# Shaping a nanobody against a Brachybacterium nucleotidyltransferase family protein

Target sequence: MDAEVVTHQPTVTLQDVRAAAPRIRSVVKKHRGTGRVLVFGSVARGTTSRASDVDLLVEFESAASYFDLIAAQLELSDELGVPVDVMSLGARGRAADHARAQAVALT

Starting nanobody (VHH): EVQLVESGGGLVQAGGSLRLFCAASGFTISDFDIAWLRQAPGKRREWVALIEDDGTTQYADSVKDRFTISRDNAKNTVSLQMNSLKPEDTAIYFCARLSDWYISLWGQGTQVTVSS

Co-folded model of the target and the binder:
């Protein structure tokens, strides 16, 4: 109670992200995403604190470039009013493998 | 600690030049793709230039042939040479580290102001 009165920045939950799913998919599709989105990181685990990033795995069309990923990330951050990090669902490497292993569906 | 720090911003007249630097601490910058982005007042942040770990470069159409991204591995930096500057280039410039289709680190930004 007292700490929340001092700050005005609520913690973002998985439920909050899922409530925004139509907006998330709309932005993603604008930037050559297929519409398939997963949530990972602290929001997916339910361990968020104040100002935690929203971490999303986004499936991009084969024609997409790094520009599409960057544009989607920037627009999603603006739309949601919180930092959003986007990783391609098709990315390779240990970080991507760990993200997919912990990810949950957006809806 | 792992961070990126931008420098080299400032005030310059239209037609002039500036060189921005992106310095990496806590990691080897040449192991990563590095991008420059910018955000003008009241506008969305936009992509400017990319240098891949293999040295391949790409540029936004609006800056192509005027801006050059390059790396200096001895100094653990990536730089952005900006020539023929226009008032439209006025923005905060950020560097970002990419890890295989994922932005893994952002710099704080450096202000570039181009006066007419």
């Amino acid at each position: 109670m007292d700490a929340e009165v001092v700050t005005h920045q609520p913690t973002v939950t998985l439920q909050d992200v899922r409530a925004a799913a139509p907006r998330i998919r709309s932005v993603v599709k604008k930037h050559r995403g297929t519409g398939r989105v997963l949530v990972f990181g602290s929001v997916a685990r339910g361990t968020t604190s104040r100002a935690s990033d929203v971490d999303l795995l986004v499936e991009f069309e084969s024609a997409a470039s790094y520009f599409d990923l960057i544009a989607a990330q920037l627009e999603l951050s603006d739309e949601l009013g919180v930092p959003v990090d986007v990783m391609s669902l098709g990315a390779r490497g240990r970080a991507a493998d760990h993200a997919r292993a912990q990810a949950v569906a957006l809806t | 600690e792992v961070q990126l720090v931008e420098s080299g911003g400032g005030l310059v007249q239209a037609g002039g030049s500036l060189r921005l630097f992106c310095a990496a601490s806590g990691f080897t910058i040449s192991d990563f793709d590095i991008a420059w982005l910018r955000q003008a007042p009241g506008k969305r942040r936009e992509w400017v230039a990319l240098i891949e770990d293999d040295g391949t470069t790409q540029y936004a159409d609006s800056v192509k042939d005027r801006f050059t991204i390059s790396r200096d591995n001895a100094k653990n930096t990536v730089s952005l040479q900006m020539n023929s500057l226009k008032p439209e280039d006025t923005a905060i410039y950020f560097c970002a580290r990419l890890s295989d289709w994922y932005i893994s680190l952002w710099g704080q930004g450096t202000q570039v102001t181009v006066s007419s």

The site centers on the target's helical residues Tyr66, Phe67, Leu69, Ile70, Gln73 and Leu74, with Asp78 farther along. Nearby lie a strand carrying Val86, Met87 and Ser88, and loop residues including Phe60, Ala64, Ser65, Ala91 and Arg92. Much of this surface is hydrophobic.

All structures and binding outcomes here are computed, and none has been measured. Numbering is sequential along each chain, without an antibody scheme. Substitutions are always in the nanobody and are made on the parent sequence, the best design so far. The first parent has no reliably modelled position on the target.

## Variant 1

With Leu98→Val + Asp100→Lys + Ile103→His, all in CDR3, predicted binding is weaker. The loop loses some hydrophobic bulk and reverses a charge, but neither design docks convincingly, so contacts cannot explain the difference.

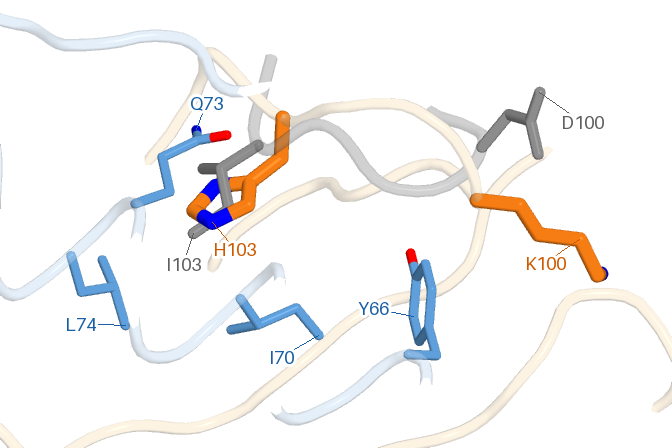
Asp100→Lys and Ile103→His near target Tyr66, Ile70, Gln73 and Leu74, with the old binder laid onto the new pose (old side chains gray, new orange, target blue). These views use one predicted model apiece and draw its polar contacts as dashes; a bond that most other predictions lack is treated as absent in the text.

## Variant 2

Gln58→Glu + Leu98→Ile is predicted to bind better and becomes the parent sequence. A defined pose appears, with Ile98 against target Tyr66 and Ile70, and Glu58 in CDR2 grazing target Phe67. Isoleucine's branch near the backbone may suit that hydrophobic patch, though the two effects cannot be separated.

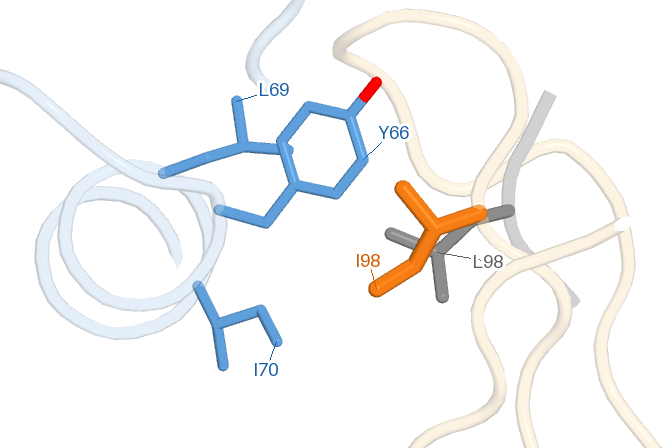
Leu98→Ile beside target Tyr66, Leu69 and Ile70.

## Variant 3

Leu50→Ile + Tyr102→Pro + Ile103→Leu gives much weaker predicted binding, and the pose becomes uncertain. In the parent, Leu50 only brushes target Tyr66 and Phe67, and Ile103 target Gln73, while Tyr102 rests on target Met87. Proline removes that aromatic ring and constrains the CDR3 backbone, making it the likeliest cause.

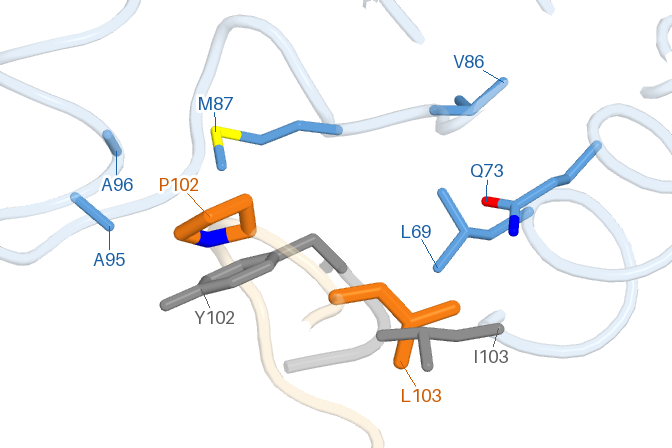
Tyr102→Pro and Ile103→Leu, laid onto the parent's pose, near target Leu69, Gln73, Val86 and Met87.

## Variant 4

Asp33→Asn + Trp101→Ser + Tyr102→Leu is expected to be a far weaker binder. The parent's Trp101 lies against target Phe60, Ala64, Ser65, Tyr66, Leu69 and Ser88, and its backbone hydrogen-bonds to Tyr66 and to the Ser88 backbone. Serine cannot fill that space, which probably explains the loss of a defined pose. Tyr102 on target Met87 and CDR1's Asp33 on target Tyr66 also change, so the blame may be shared.

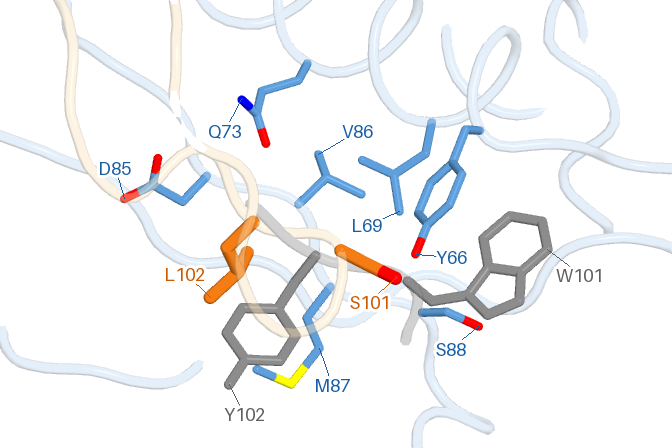
Trp101→Ser and Tyr102→Leu near target Tyr66, Leu69, Met87 and Ser88.

## Variant 5

For Leu50→Arg + Trp101→Tyr + Tyr102→Lys, predicted binding is much weaker, with no dependable pose. Tyrosine covers less of the pocket than tryptophan's double ring. Positive charges also arrive where the parent meets target Tyr66, Phe67 and Met87, none of which offers a countercharge.

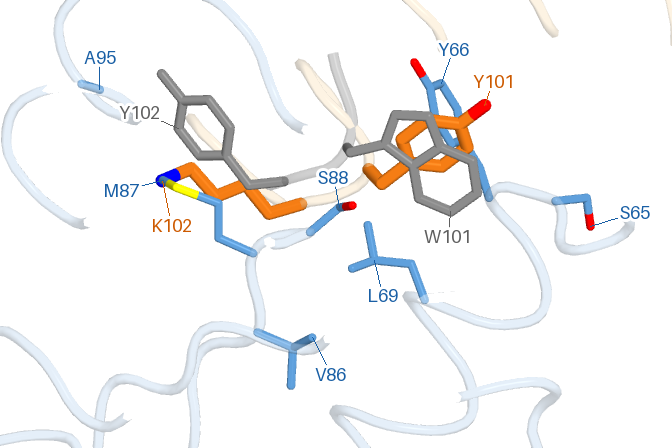
Trp101→Tyr and Tyr102→Lys, laid onto the parent's pose, near target Tyr66, Leu69, Met87 and Ser88.

## Variant 6

Ile98→Leu + Ser104→Thr is predicted to bind worse and no longer docks clearly. Ser104 has no consistent target contact, so suspicion falls on the altered shape at 98, against target Tyr66 and Ile70. An effect of threonine on the loop remains possible.

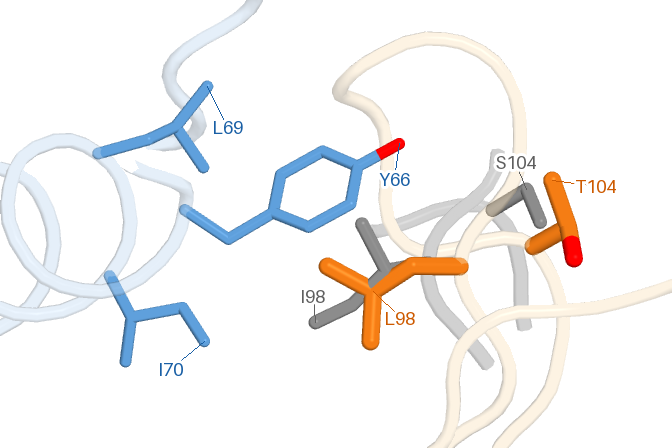
Ile98→Leu and Ser104→Thr with target Tyr66, Leu69 and Ile70.

## Variant 7

Predicted binding is far weaker with Asp33→Glu + Tyr102→Pro, and the pose is unresolved. Glutamate lengthens the acid beside target Tyr66, while proline again removes the ring on target Met87. Proline is the change shared with variant 3, which strengthens the case against it.

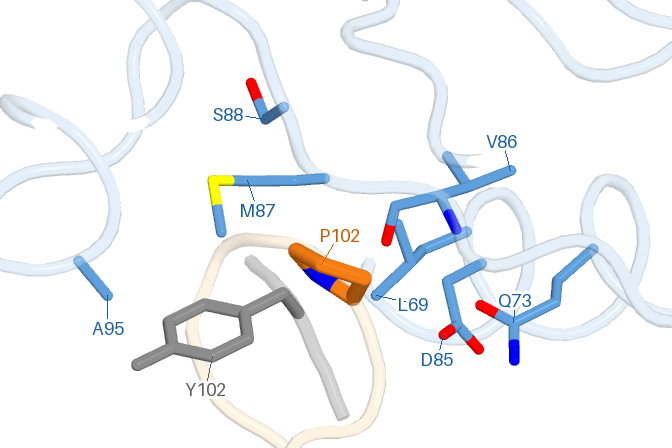
Tyr102→Pro, laid onto the parent's pose, near target Val86, Met87 and Ser88.

## Variant 8

Asp53→Ser + Ile98→Val is expected to be a weaker binder, without a settled pose. Asp53 in CDR2 makes no lasting target contact. Valine keeps isoleucine's branching but has one carbon fewer, and may fall short of target Tyr66 and Ile70.

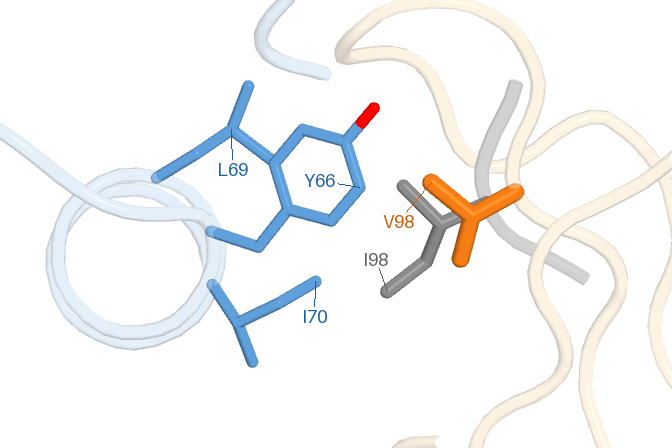
Ile98→Val beside target Tyr66, Leu69 and Ile70.

## Variant 9

Asp33→Glu + Ile98→Leu leaves predicted binding about the same, and the parent stays. Glu33 still meets target Tyr66, and Leu98 still meets Tyr66 and Ile70, although the nanobody's Asp100 loses its salt bridge to target Arg92. Leucine can thus serve at 98 in some settings, and the tolerance of Glu33 points further toward proline in variant 7.

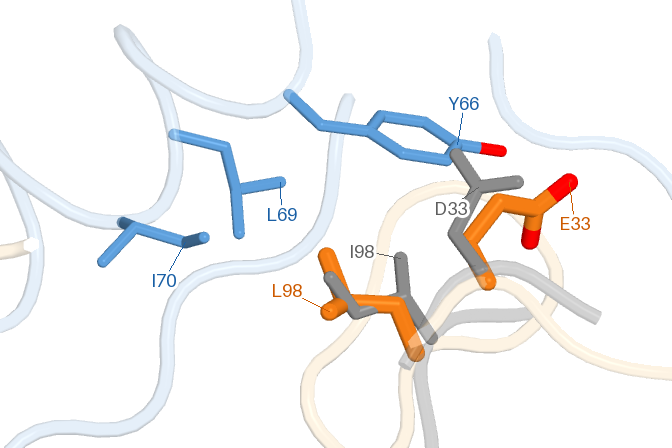
Asp33→Glu and Ile98→Leu beside target Tyr66, Leu69 and Ile70.

## Variant 10

With Ala35→Leu + Leu50→Met + Asp100→Tyr, predicted binding is weaker and placement uncertain. The parent's Asp100 holds target Arg92 by a salt bridge and a hydrogen bond to its backbone, and tyrosine lacks the charge for that pairing. Leucine at 35 may also crowd a spot where alanine just reaches target Ile70. The part played by Met50 is unclear.

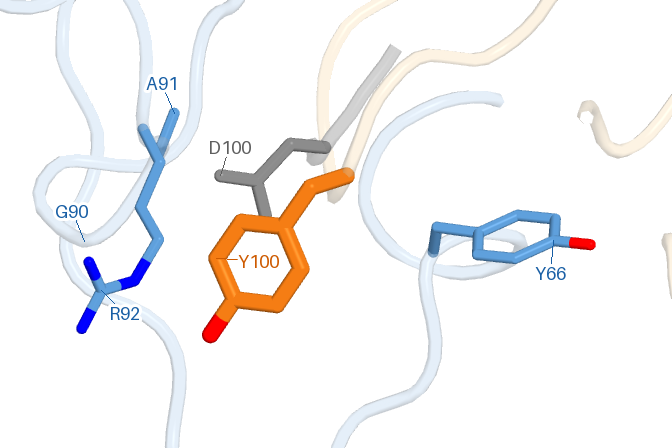
Asp100→Tyr near target Tyr66, Gly90, Ala91 and Arg92.

## Variant 11

Leu50→Phe + Asp100→Asn is predicted to bind worse, again lacking a reliable pose. Asparagine keeps aspartate's size but cannot form a salt bridge with target Arg92. Phenylalanine may also be too bulky beside target Tyr66 and Phe67.

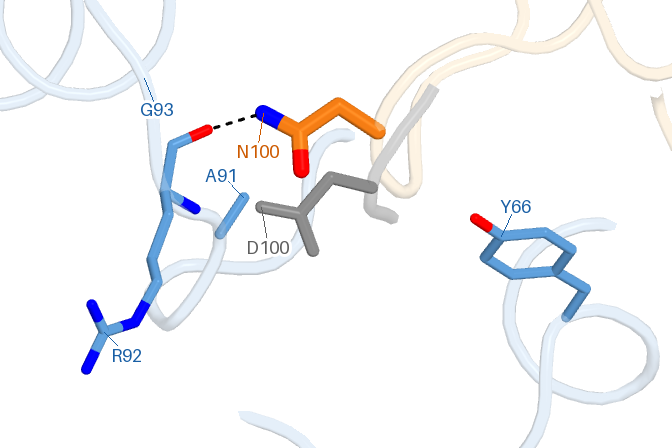
Asp100→Asn near target Tyr66, Ala91, Arg92 and Gly93.

## Variant 12

Leu50→Asn + Glu52→Tyr + Asp53→Ser gives stronger predicted binding, and all three CDR2 substitutions are carried forward. Asn50 sits more fully against target Tyr66 than leucine did, and Tyr52 joins it where glutamate had no stable contact. Ser53 stays uninvolved, while the nanobody's Asp33 gains a hydrogen bond to Tyr66. Enclosing that ring plausibly outweighs the accompanying loss of the salt bridge from Asp100 to target Arg92.

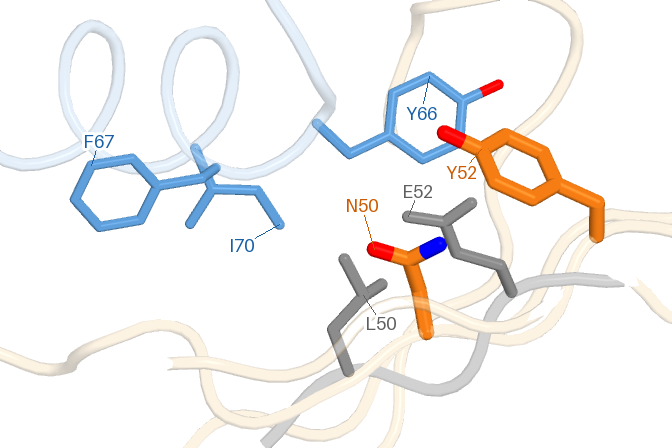
Leu50→Asn and Glu52→Tyr beside target Tyr66, Phe67 and Ile70.

## Variant 13

Asn50→Val + Ile98→Leu + Asp100→Glu is expected to be a much weaker binder, and its pose is undefined. Two contacts with target Tyr66, at 50 and 98, change together. The parent's Asp100 lies against target Ala91 and Arg92 and hydrogen-bonds to the Arg92 backbone. Glutamate keeps the charge but may be too long for that fit.

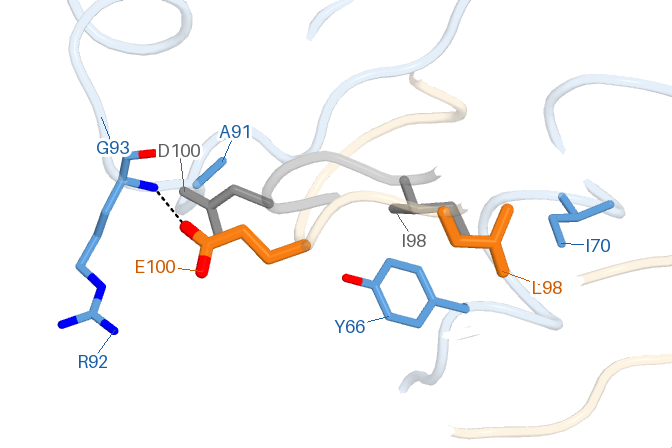
Ile98→Leu and Asp100→Glu near target Tyr66, Ile70, Ala91 and Arg92.

## Variant 14

For Ile98→Val + Trp101→Phe + Ile103→Val, predicted binding is far weaker, with no clear docking. Three CDR3 side chains shrink: 98 on target Tyr66, 101 in the pocket lined by target Phe60 and Leu69, and 103 at the edge of target Ile70 and Gln73. The combined loss of hydrophobic volume probably leaves the interface underfilled.

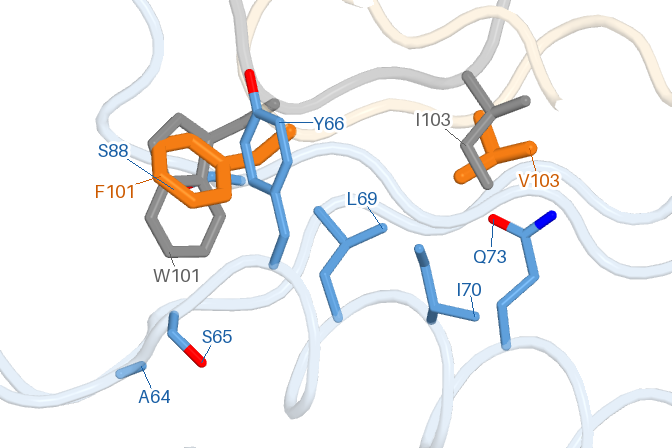
Trp101→Phe and Ile103→Val near target Tyr66, Leu69, Ile70, Gln73 and Ser88.

## Variant 15

Asp33→Ala + Glu58→Asp is predicted to bind much better and becomes the parent sequence. Ala33 gives up the hydrogen bond to target Tyr66 but still lies against it. Asp58 drops glutamate's glancing contacts with target Ser65 and Tyr66.

In this complex the nanobody's Tyr52 hydrogen-bonds to the target Tyr66 backbone, and Asp100 again forms its salt bridge with target Arg92. Removing a charge beside the aromatic ring may let the loops seat better, though neither substitution is tested alone.

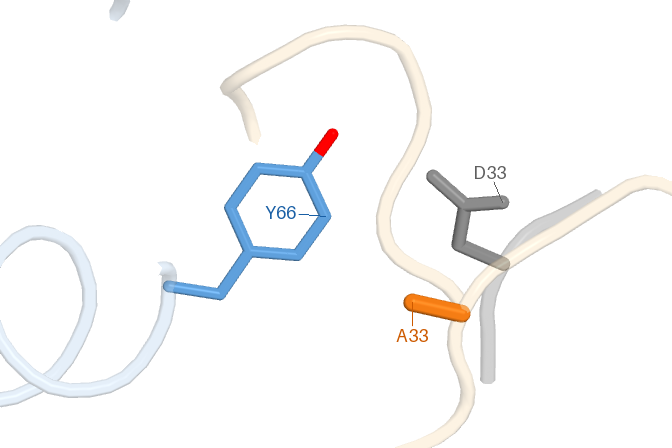
Asp33→Ala beside target Tyr66.

## Variant 16

Predicted binding is much weaker with Tyr52→Arg + Ile98→Leu. Arg52 only skims target Ser65 and Tyr66, losing tyrosine's close packing and its hydrogen bond to the Tyr66 backbone. The nanobody's Trp101 also loses its backbone hydrogen bond to that residue. Leu98 keeps its contacts with target Tyr66 and Ile70, so position 52 is the likelier cause.

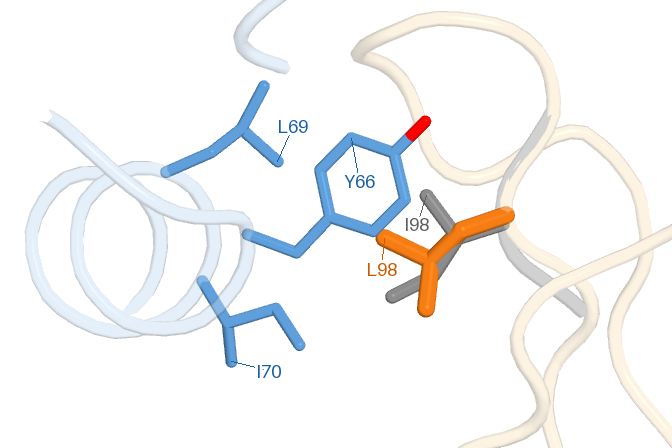
Ile98→Leu beside target Tyr66, Leu69 and Ile70.

## Variant 17

Asp100→Ala + Trp101→Tyr is predicted to bind far worse, with no trustworthy pose. Alanine cannot pair with target Arg92, and tyrosine offers less surface to target Phe60, Tyr66 and Leu69. Two neighboring anchors are probably weakened at once.

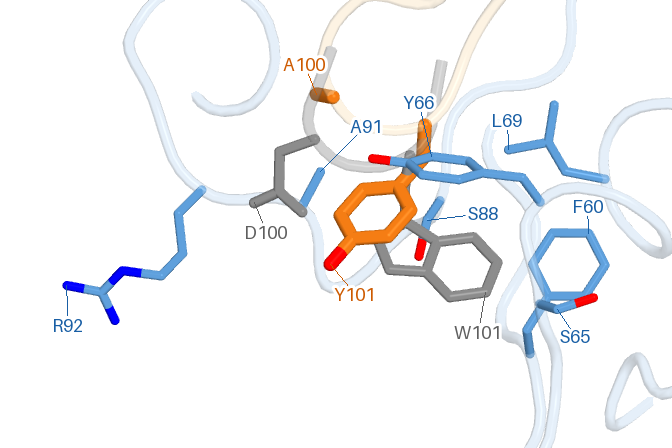
Asp100→Ala and Trp101→Tyr near target Phe60, Tyr66, Leu69, Ser88 and Arg92.

## Variant 18

Asp100→Tyr + Trp101→Tyr + Tyr102→Trp is expected to be a much weaker binder, and docking is uncertain. The acid facing target Arg92 is gone, and the large ring moves from the pocket position to the one facing target Met87. Aromatic character alone seems insufficient, with each position needing a particular shape.

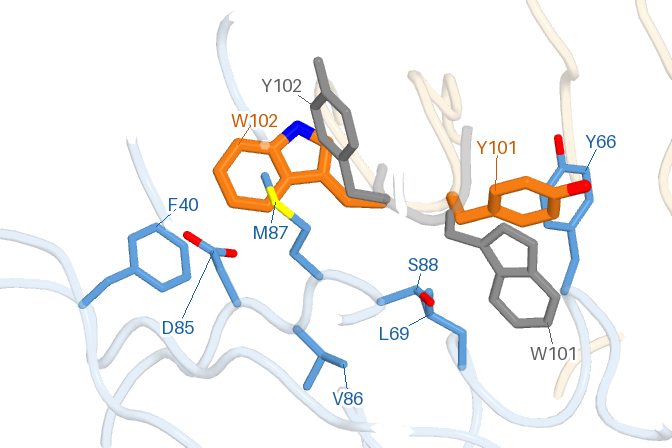
Trp101→Tyr and Tyr102→Trp near target Tyr66, Leu69, Met87 and Ser88.

## What the target wants

The best design is variant 15, which has a confidently modelled interface and far stronger predicted binding than the start. It differs from the start at Ala33, Asn50, Tyr52, Ser53, Asp58 and Ile98.

Final sequence: EVQLVESGGGLVQAGGSLRLFCAASGFTISDFAIAWLRQAPGKRREWVANIYSDGTTDYADSVKDRFTISRDNAKNTVSLQMNSLKPEDTAIYFCARISDWYISLWGQGTQVTVSS

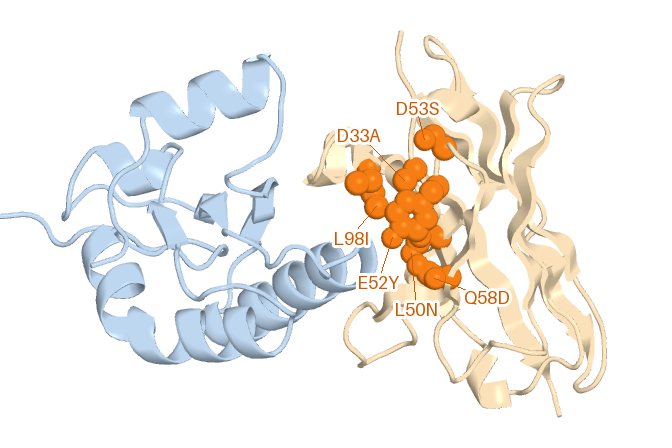
The whole final complex, with the target pale blue, the nanobody pale orange and side chains that differ from the start as orange spheres.

The predictions favor a binder that surrounds target Tyr66, with a small uncharged residue at 33, tyrosine at 52 and isoleucine at 98, which also reaches target Ile70. In CDR3 they favor the short acid Asp100 facing target Arg92, Trp101 filling the pocket between target Phe60, Tyr66, Leu69 and Ser88, and Tyr102 on target Met87.

The unchanged framework extends the modelled interface. Its Trp47 covers target Phe67 and Ile70, Leu37 and Arg45 meet target Leu74, and Arg44 forms a salt bridge with target Asp78.

The predictions disfavor smaller side chains at 101, proline at 102, valine at 98, arginine at 52 and replacement of Asp100. Every variant changes several residues, so these preferences are inferences. They are firmest for Trp101, where every variant with a replacement is predicted to bind far worse.